# A nanobody against a Synechococcus ferritin-like protein

The target is a ferritin-like diiron domain-containing protein from Synechococcus, and the sequence shown may be just one domain of it.

Target sequence: MTTTPNTEALAVASRPAQRRRPVPRALAADVLSHLQLHLQMELQASYDYFRLAVWFAERDLKGFAAFARQEALSEHQHACLVADHLIDRSQPVELATLQPNTDTWDSVEAATKFVFDNEVAVTASAQQIYSMAERAGDYITSVFLDGILQQQTDSEAQAAYMMSRVRLAGEDAAALLLIDQELSRGEDDRPRLAKDGDS

The binder is a nanobody (VHH) of 119 residues.

Starting design: EVQLLESGGGLVQPGGSLRLSCAASGRITSNALLAWFRQAPGKERELVSEISHRGHTNYADSVKGRFTISRDNSKNTLYLQMNSLKPEDTAVYYCNAYMLVGSRLVDYWGQGTLVTVSS

In silico complex, binder last:
Amino acid sequence: MTTTPNTEALAVASRPAQRRRPVPRALAADVLSHLQLHLQMELQASYDYFRLAVWFAERDLKGFAAFARQEALSEHQHACLVADHLIDRSQPVELATLQPNTDTWDSVEAATKFVFDNEVAVTASAQQIYSMAERAGDYITSVFLDGILQQQTDSEAQAAYMMSRVRLAGEDAAALLLIDQELSRGEDDRPRLAKDGDS
Amino acid sequence: EVQLLESGGGLVQPGGSLRLSCAASGRITSNALLAWFRQAPGKERELVSEISHRGHTNYADSVKGRFTISRDNSKNTLYLQMNSLKPEDTAVYYCNAYMLVGSRLVDYWGQGTLVTVSS
Repeated sequence: MTTTPNTEALAVASRPAQRRRPVPRALAADVLSHLQLHLQMELQASYDYFRLAVWFAERDLKGFAAFARQEALSEHQHACLVADHLIDRSQPVELATLQPNTDTWDSVEAATKFVFDNEVAVTASAQQIYSMAERAGDYITSVFLDGILQQQTDSEAQAAYMMSRVRLAGEDAAALLLIDQELSRGEDDRPRLAKDGDS
Repeated sequence: EVQLLESGGGLVQPGGSLRLSCAASGRITSNALLAWFRQAPGKERELVSEISHRGHTNYADSVKGRFTISRDNSKNTLYLQMNSLKPEDTAVYYCNAYMLVGSRLVDYWGQGTLVTVSS
């Protein structure tokens, strides 16, 4: 019979401090718990936008599908940033089950509203955690969230613009295909004097 | 659908104790935050205490050292032990679950249980 793992390895792993790197100041309990929920929210949003991209592609709206895929990547990047912040602060990263989105949307407008409403919800969650971090004097977390909140300003504005353009088109298939063609070419972006960095 | 049902409220004299319970039915996600809120007449609802699934707790300053939140994940039940009660603690106490449903963070609320602290 091969030997079981010996207790010598466990004893070395449990030894105090001599081989541990210094740890940053711990997060306040409410900040930690809400960052864990926010991470889950970002991962779920990314998965939902993947489903939305599929929904558009199944309907031969490949420009809208590309738009939704980019939104999925953006939410995944936010999840990575939240996870990295937790890791850097020596906190656990807690993952839960993601649920497959089985929604069907009644129209392209309903689909773009879904994106806008999701972005507003992500912003609201980040704003709540910002307030918690400020009350706890956790300015490192506040600085981290400034970056996410700044990106959310752009994300909400772009989603609102898209919903407005689709609303103008209504159920006119030719108008929707024109917007779709512009998205395929990267030409349907909200008006602004200077482009900020991509999200 | 999550349903929350509070119990254990009542009338108590200052300095007394009460234990509130909240039974949850339906699926509570593994990282849901459970909490007690309270609302006194004419005031806005305020957080009393919250607890993560790992047992990390947070308390409002006004109740620290007097109230203890706990949860029993196997029974899907949240508790609030309230000691050294003061007239200022008089309020309707609400059980709350804050969790991800789809892509949304959602608050679920119970109906509330009245706690009255008076002589």

The site is mostly helical, spanning target residues Ala29 to Asp48 and Phe114 to Gln128, with Pro92, Glu94 and Ala96 contributed by loops. It mixes hydrophobic side chains such as Leu37 and Met41 with polar ones such as His34 and Asn118. Numbering runs sequentially along each chain and follows no antibody scheme.

All structures here are predicted, and every binding outcome is computed from their interfaces rather than measured. Each trial makes one substitution in the running best, initially the starting design.

## Trial 1: Y98P

Y98P, in CDR3, is predicted to impair binding severely. Binder Tyr98 lies against target His34 and Leu37 and hydrogen-bonds to Gln128, whereas the proline variant cannot be placed reliably on the target. Proline lacks both the aromatic ring and the hydroxyl, and it may also distort the base of the loop.

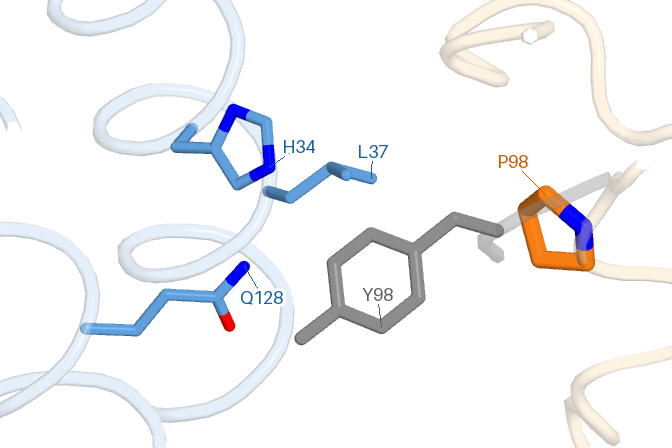
Y98P laid onto the earlier design's pose near target His34, Leu37 and Gln128, with the old side chain gray, the new one orange and target residues blue. The close-ups each come from a single predicted structure, whose polar contacts are dashed; the text counts only contacts that most of the models share.

## Trial 2: R104Q

R104Q, also in CDR3, leaves predicted affinity about the same. Binder Arg104 rests on target Asp117, Asn118 and Ala121 and hydrogen-bonds to Asn118. Glutamine only grazes these residues and Met41, so neither the charge nor that hydrogen bond seems essential. The starting design remains the running best.

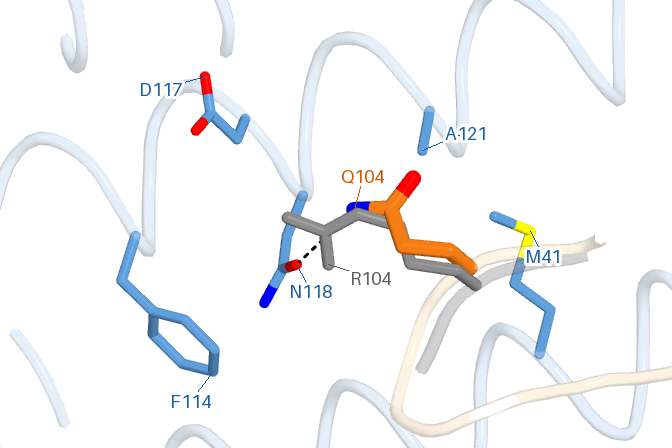
R104Q with target Met41, Asp117, Asn118 and Ala121.

## Trial 3: N58S

With N58S in CDR2, the design scores far above the running best. Asparagine and serine alike only brush target Asp30. The new contacts appear elsewhere: binder Asn31 settles against target Leu37, and binder Glu50 hydrogen-bonds to target His34. The smaller side chain may let the nanobody seat differently on the helix, although its own contacts do not explain the gain. N58S is carried forward.

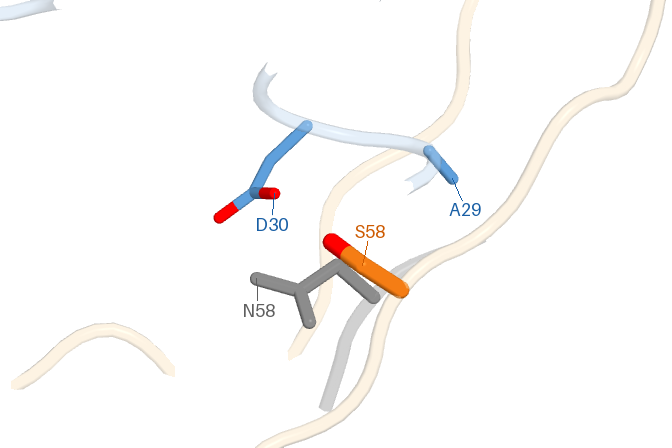
N58S with target Ala29 and Asp30.

## Trial 4: S103M

S103M, in CDR3, makes a poorer predicted binder. In the running best, binder Ser103 hydrogen-bonds to target Asn118. Methionine spreads across Met41, Gln44, Ala45 and Asn118 but gives up that bond. The added packing apparently does not make up for losing a small, well-placed polar group.

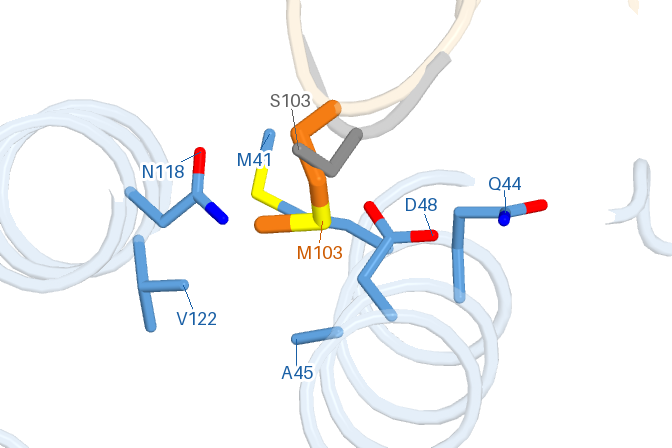
S103M among target Met41, Gln44, Ala45 and Asn118.

## Trial 5: R104H

R104H scores about level with the running best. Histidine keeps the arginine's contacts with target Asp117 and Asn118, including the hydrogen bond to Asn118, and also reaches Ala121. Binder Ser103 gains contact with target Gln44 and Ala45. A polar ring seems an adequate stand-in here, but it offers no clear advantage and Arg104 stays.

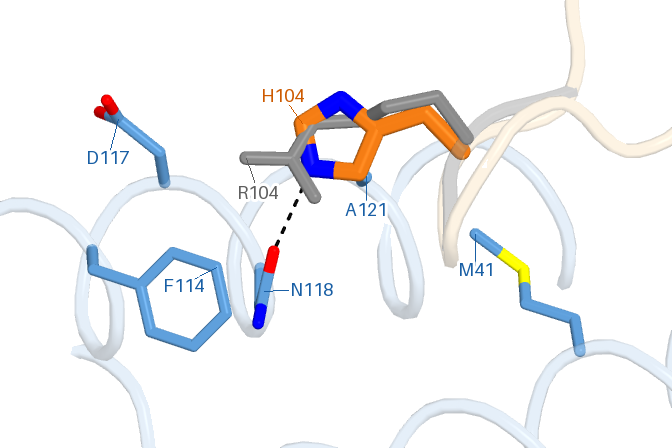
R104H with target Asp117, Asn118 and Ala121.

## Trial 6: T57M

Predicted binding is essentially unchanged by T57M in CDR2. Both threonine and methionine make only glancing contact with target Ala29. A longer hydrophobic side chain probably has little to bury itself against here, and the substitution is not kept.

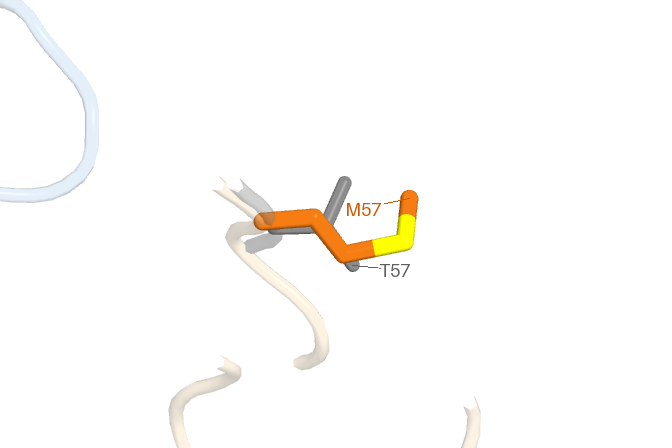
T57M, with no target residue close enough to be drawn.

## Trial 7: S103R

Predicted affinity is much lower with S103R. In place of the serine's hydrogen bond to target Asn118, arginine lies against Phe114 and Asn118 and forms a salt bridge with target Asp103. In CDR2, binder His53 gains contact with target Glu94, and binder His56 with target Leu32. These additions look attractive, yet as with methionine, a large side chain has replaced the serine's bond and may be straining the fit.

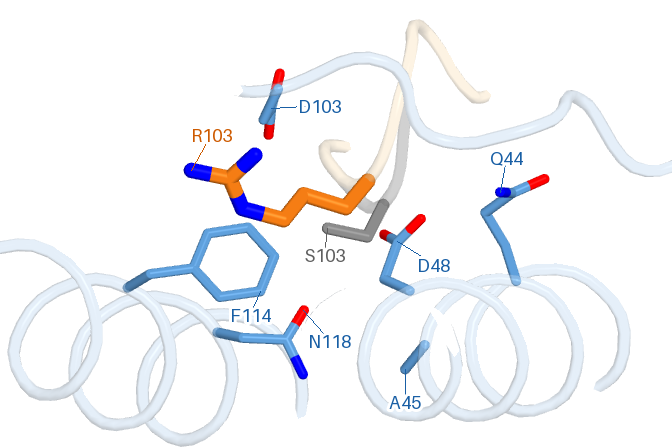
S103R with target Asp103, Phe114 and Asn118.

## Trial 8: L100Y

L100Y, in CDR3, scores far below the running best. Binder Leu100 nestles against target Gln40, Met41 and Gln44, while the tyrosine variant yields no trustworthy binding arrangement. A likely reason is that this patch of helix accommodates leucine but not a longer, rigid ring.

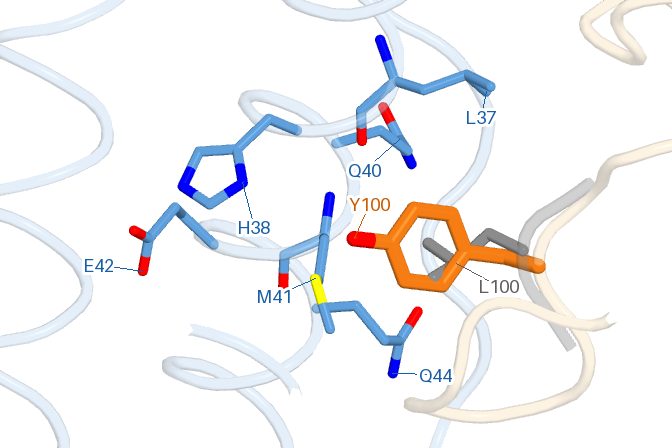
L100Y laid onto the earlier design's pose near target Gln40, Met41 and Gln44.

## Trial 9: N31K

N31K, in CDR1, gives a much poorer predicted binder. Binder Asn31 sits against target Leu37, and with lysine the position of the nanobody becomes uncertain. A long, charged side chain may be hard to accommodate beside that leucine, though there are no dependable contacts to test the idea against.

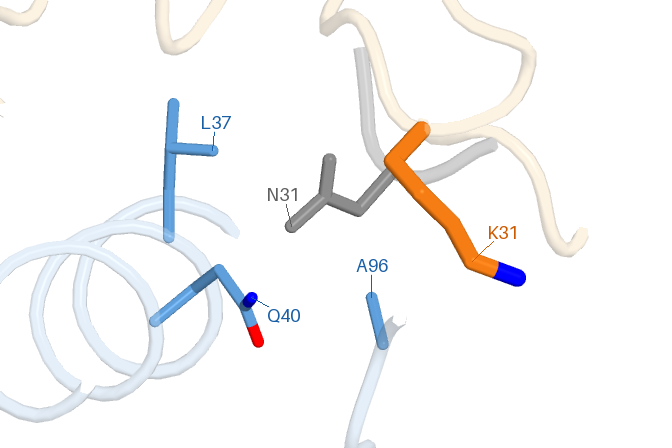
N31K near target Leu37, Gln40 and Ala96.

## Trial 10: N31V

N31V is predicted to impair binding greatly. Valine keeps the asparagine's contact with target Leu37 and adds Gln40, so the contacts do not explain the drop. Charge and length cannot be the whole story at this position, since valine is short and neutral. Asparagine's particular shape or polarity may help CDR1 hold its conformation.

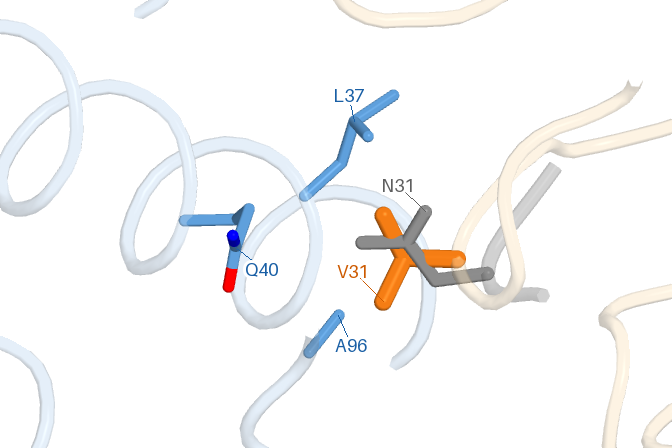
N31V with target Leu37, Gln40 and Ala96.

## Trial 11: S103Y

The S103Y variant scores below the running best. Tyrosine covers target Phe114, Asp117 and Asn118 without reproducing the serine's hydrogen bond to Asn118. Neighbouring binder Arg104 also loses its contact with Asp117 and its own bond to Asn118. Methionine, arginine and tyrosine differ widely in chemistry, so their shared bulk and the missing serine bond are the likeliest common causes.

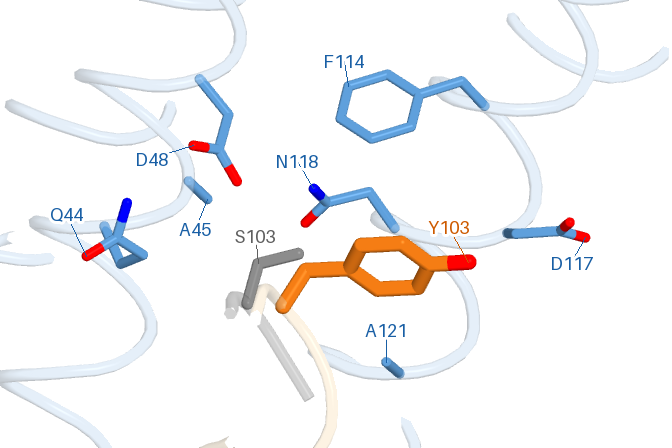
S103Y with target Phe114, Asp117 and Asn118.

## Trial 12: N31R

With N31R, predicted affinity falls sharply. The asparagine's contact with target Leu37 gives way, as it does with lysine, to a complex that cannot be modelled with confidence. Taken with the valine result, this suggests a preference for asparagine itself, beyond any dislike of positive charge.

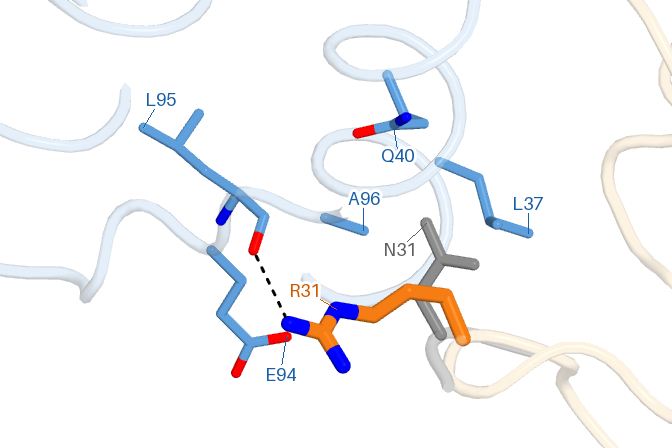
N31R near target Leu37, Gln40, Glu94 and Ala96.

## Trial 13: L100V

L100V is a poorer predicted binder than the running best. Valine still meets target Gln40 and Met41 but falls short of Gln44, which leucine reaches. Binder Ser103 picks up target Gln44 and Ala45, while binder Asn31 loses target Leu37. With tyrosine apparently too large and valine too short, position 100 seems to select for size and shape.

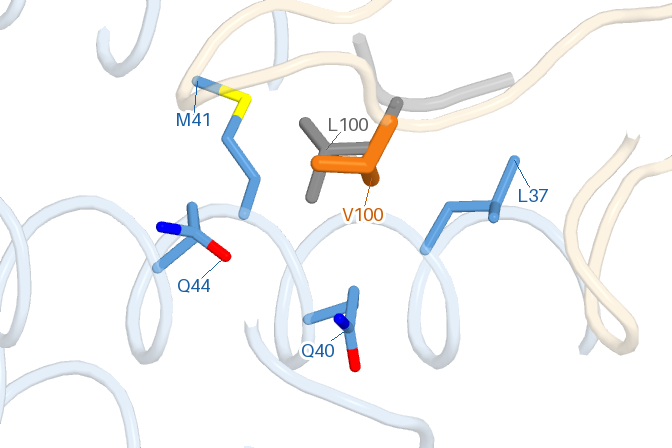
L100V with target Leu37, Gln40, Met41 and Gln44.

## Trial 14: G102L

G102L, in CDR3, makes no real difference to predicted affinity. Binder Gly102 only skims target Gln44, whereas leucine reaches target Asn101, and binder Ser103 gains contact with target Ala45. There appears to be room for a side chain, but a hydrophobic group may gain little from a polar partner. Glycine is retained.

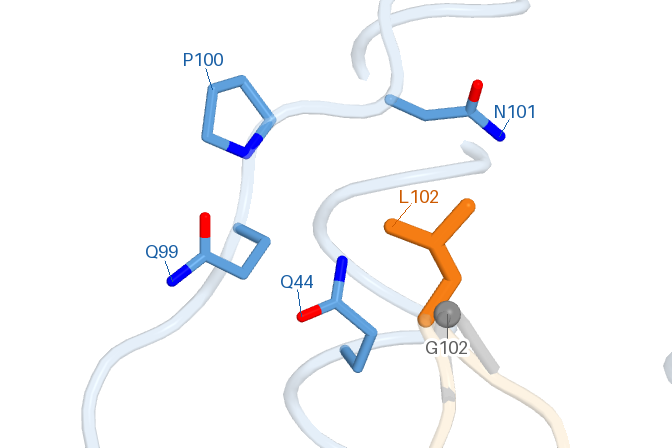
G102L with target Gln44, Gln99, Pro100 and Asn101.

## Trial 15: Y98L

Y98L is predicted to impair binding. Leucine preserves the tyrosine's contact with target Leu37 but loses His34 and the hydrogen bond to Gln128. New contacts from binder Ser103 to target Gln44 and Ala45 do not compensate. The penalty is milder than with proline, which suggests that hydrophobic packing does part of tyrosine's job and the ring and hydroxyl do the rest.

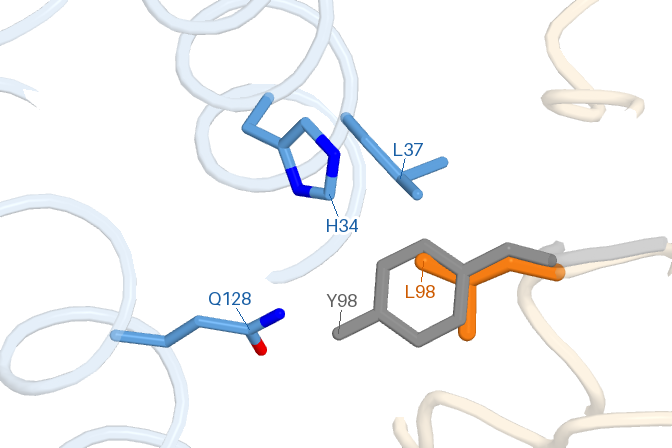
Y98L with target His34, Leu37 and Gln128.

## Trial 16: E50K

E50K, in CDR2, scores far below the running best. Binder Glu50 hydrogen-bonds to target His34, whereas lysine turns to target Asp30 and forms a salt bridge. Binder His53 also gains a hydrogen bond to target Glu94. The glutamate's pairing with His34 is probably worth more than these replacements, a reminder that a new salt bridge need not raise predicted affinity.

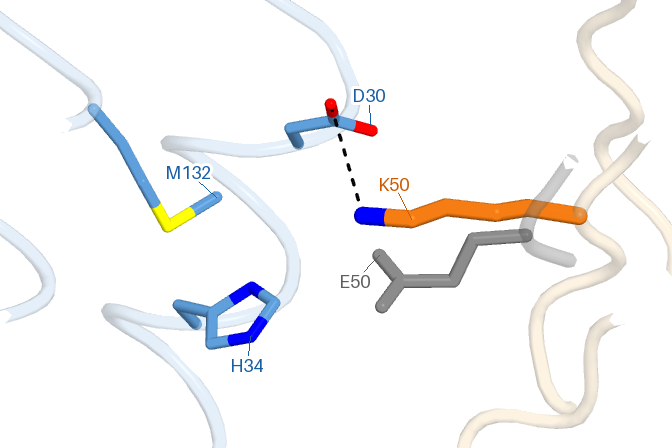
E50K with target Asp30, His34 and Met132.

## Trial 17: H56D

H56D, in CDR2, is predicted to improve binding. Histidine lightly touches target Ala29 and Leu32, and aspartate makes similarly faint contact with these and with target Ser33. Binder Asn31 actually loses its contact with target Leu37. The contacts do not account for the gain, though a smaller polar residue may sit more easily at this edge of the site. H56D joins N58S in the running best.

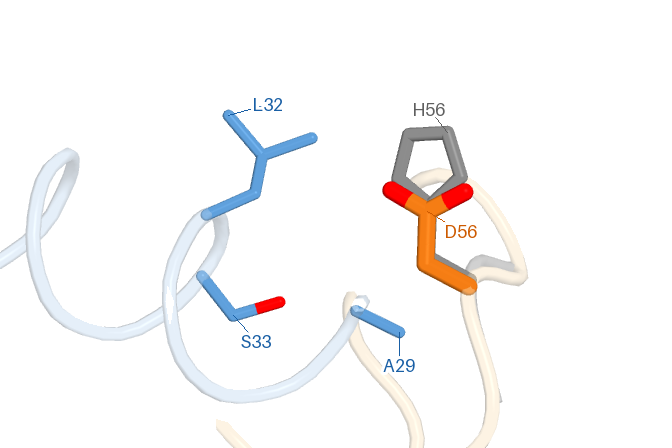
H56D with target Ala29, Leu32 and Ser33.

## Trial 18: R104H

R104H, now on the background containing Asp56, again leaves predicted affinity about where it was. Like arginine, histidine meets target Asp117 and Asn118 and hydrogen-bonds to Asn118. It adds Ala121, and binder Ser103 gains target Ala45. The position looks tolerant on both backgrounds, and Arg104 is kept.

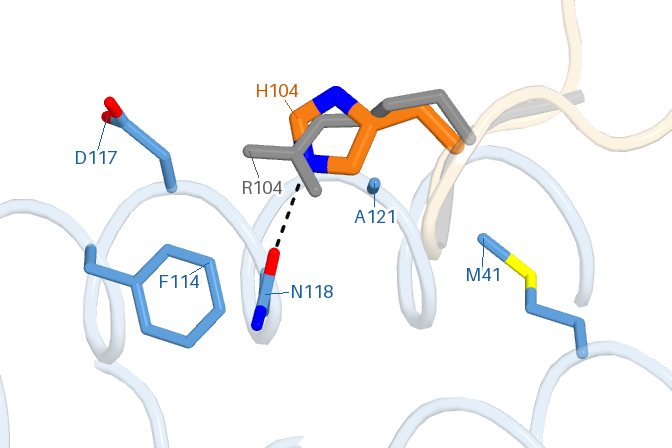
R104H with target Phe114, Asp117, Asn118 and Ala121.

## The best design

The overall best is H56D+N58S, from trial 17. It is a far better predicted binder than the starting design, and its interface is modelled with confidence.

Final design: EVQLLESGGGLVQPGGSLRLSCAASGRITSNALLAWFRQAPGKERELVSEISHRGDTSYADSVKGRFTISRDNSKNTLYLQMNSLKPEDTAVYYCNAYMLVGSRLVDYWGQGTLVTVSS

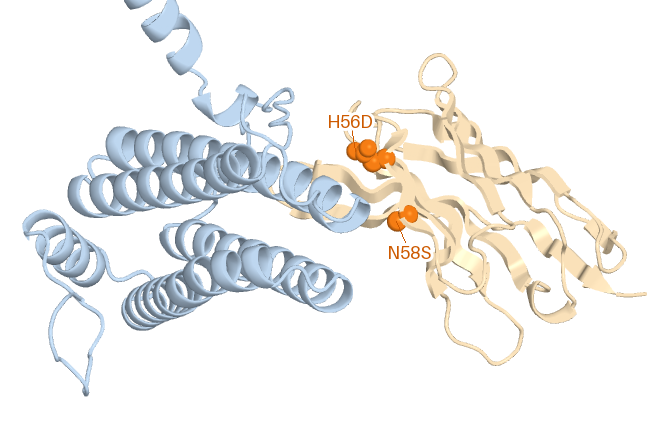
The whole final complex, with the target pale blue, the binder pale orange and the side chains changed by H56D+N58S as orange spheres.

## What this target wants from a binder

The predictions favor a hydrophobic centre surrounded by specific polar contacts. Binder Leu33, Tyr98 and Leu105 gather on target Leu37, while Leu100 and Leu105 cover target Met41. Position 98 does best with tyrosine, which also reaches target His34 and Gln128. Position 100 does best with leucine, ahead of both a shorter and a bulkier side chain.

Around this centre, the predictions favor binder Glu50 as a hydrogen-bond partner for target His34, and the small Ser103 for target Asn118. Asn31 is also preferred to every replacement tried, although its contact with target Leu37 is dispensable. In the final model, binder His53 hydrogen-bonds to target Glu94, and binder Arg54 forms a salt bridge with it while resting on Pro92. Like Leu33 and Leu105, these residues are never varied, so their importance is inferred from structure alone.

Both predicted gains come from smaller polar residues at the CDR2 rim, Asp56 and Ser58, which themselves hardly meet the target. Positions 57, 102 and 104 tolerate the substitutions tried without benefit. The predictions argue against bulk at 103, charge reversal at 50, lysine, arginine or valine at 31, and giving up Tyr98 or Leu100. Extra contacts or a new salt bridge are not favored when they cost an existing close fit.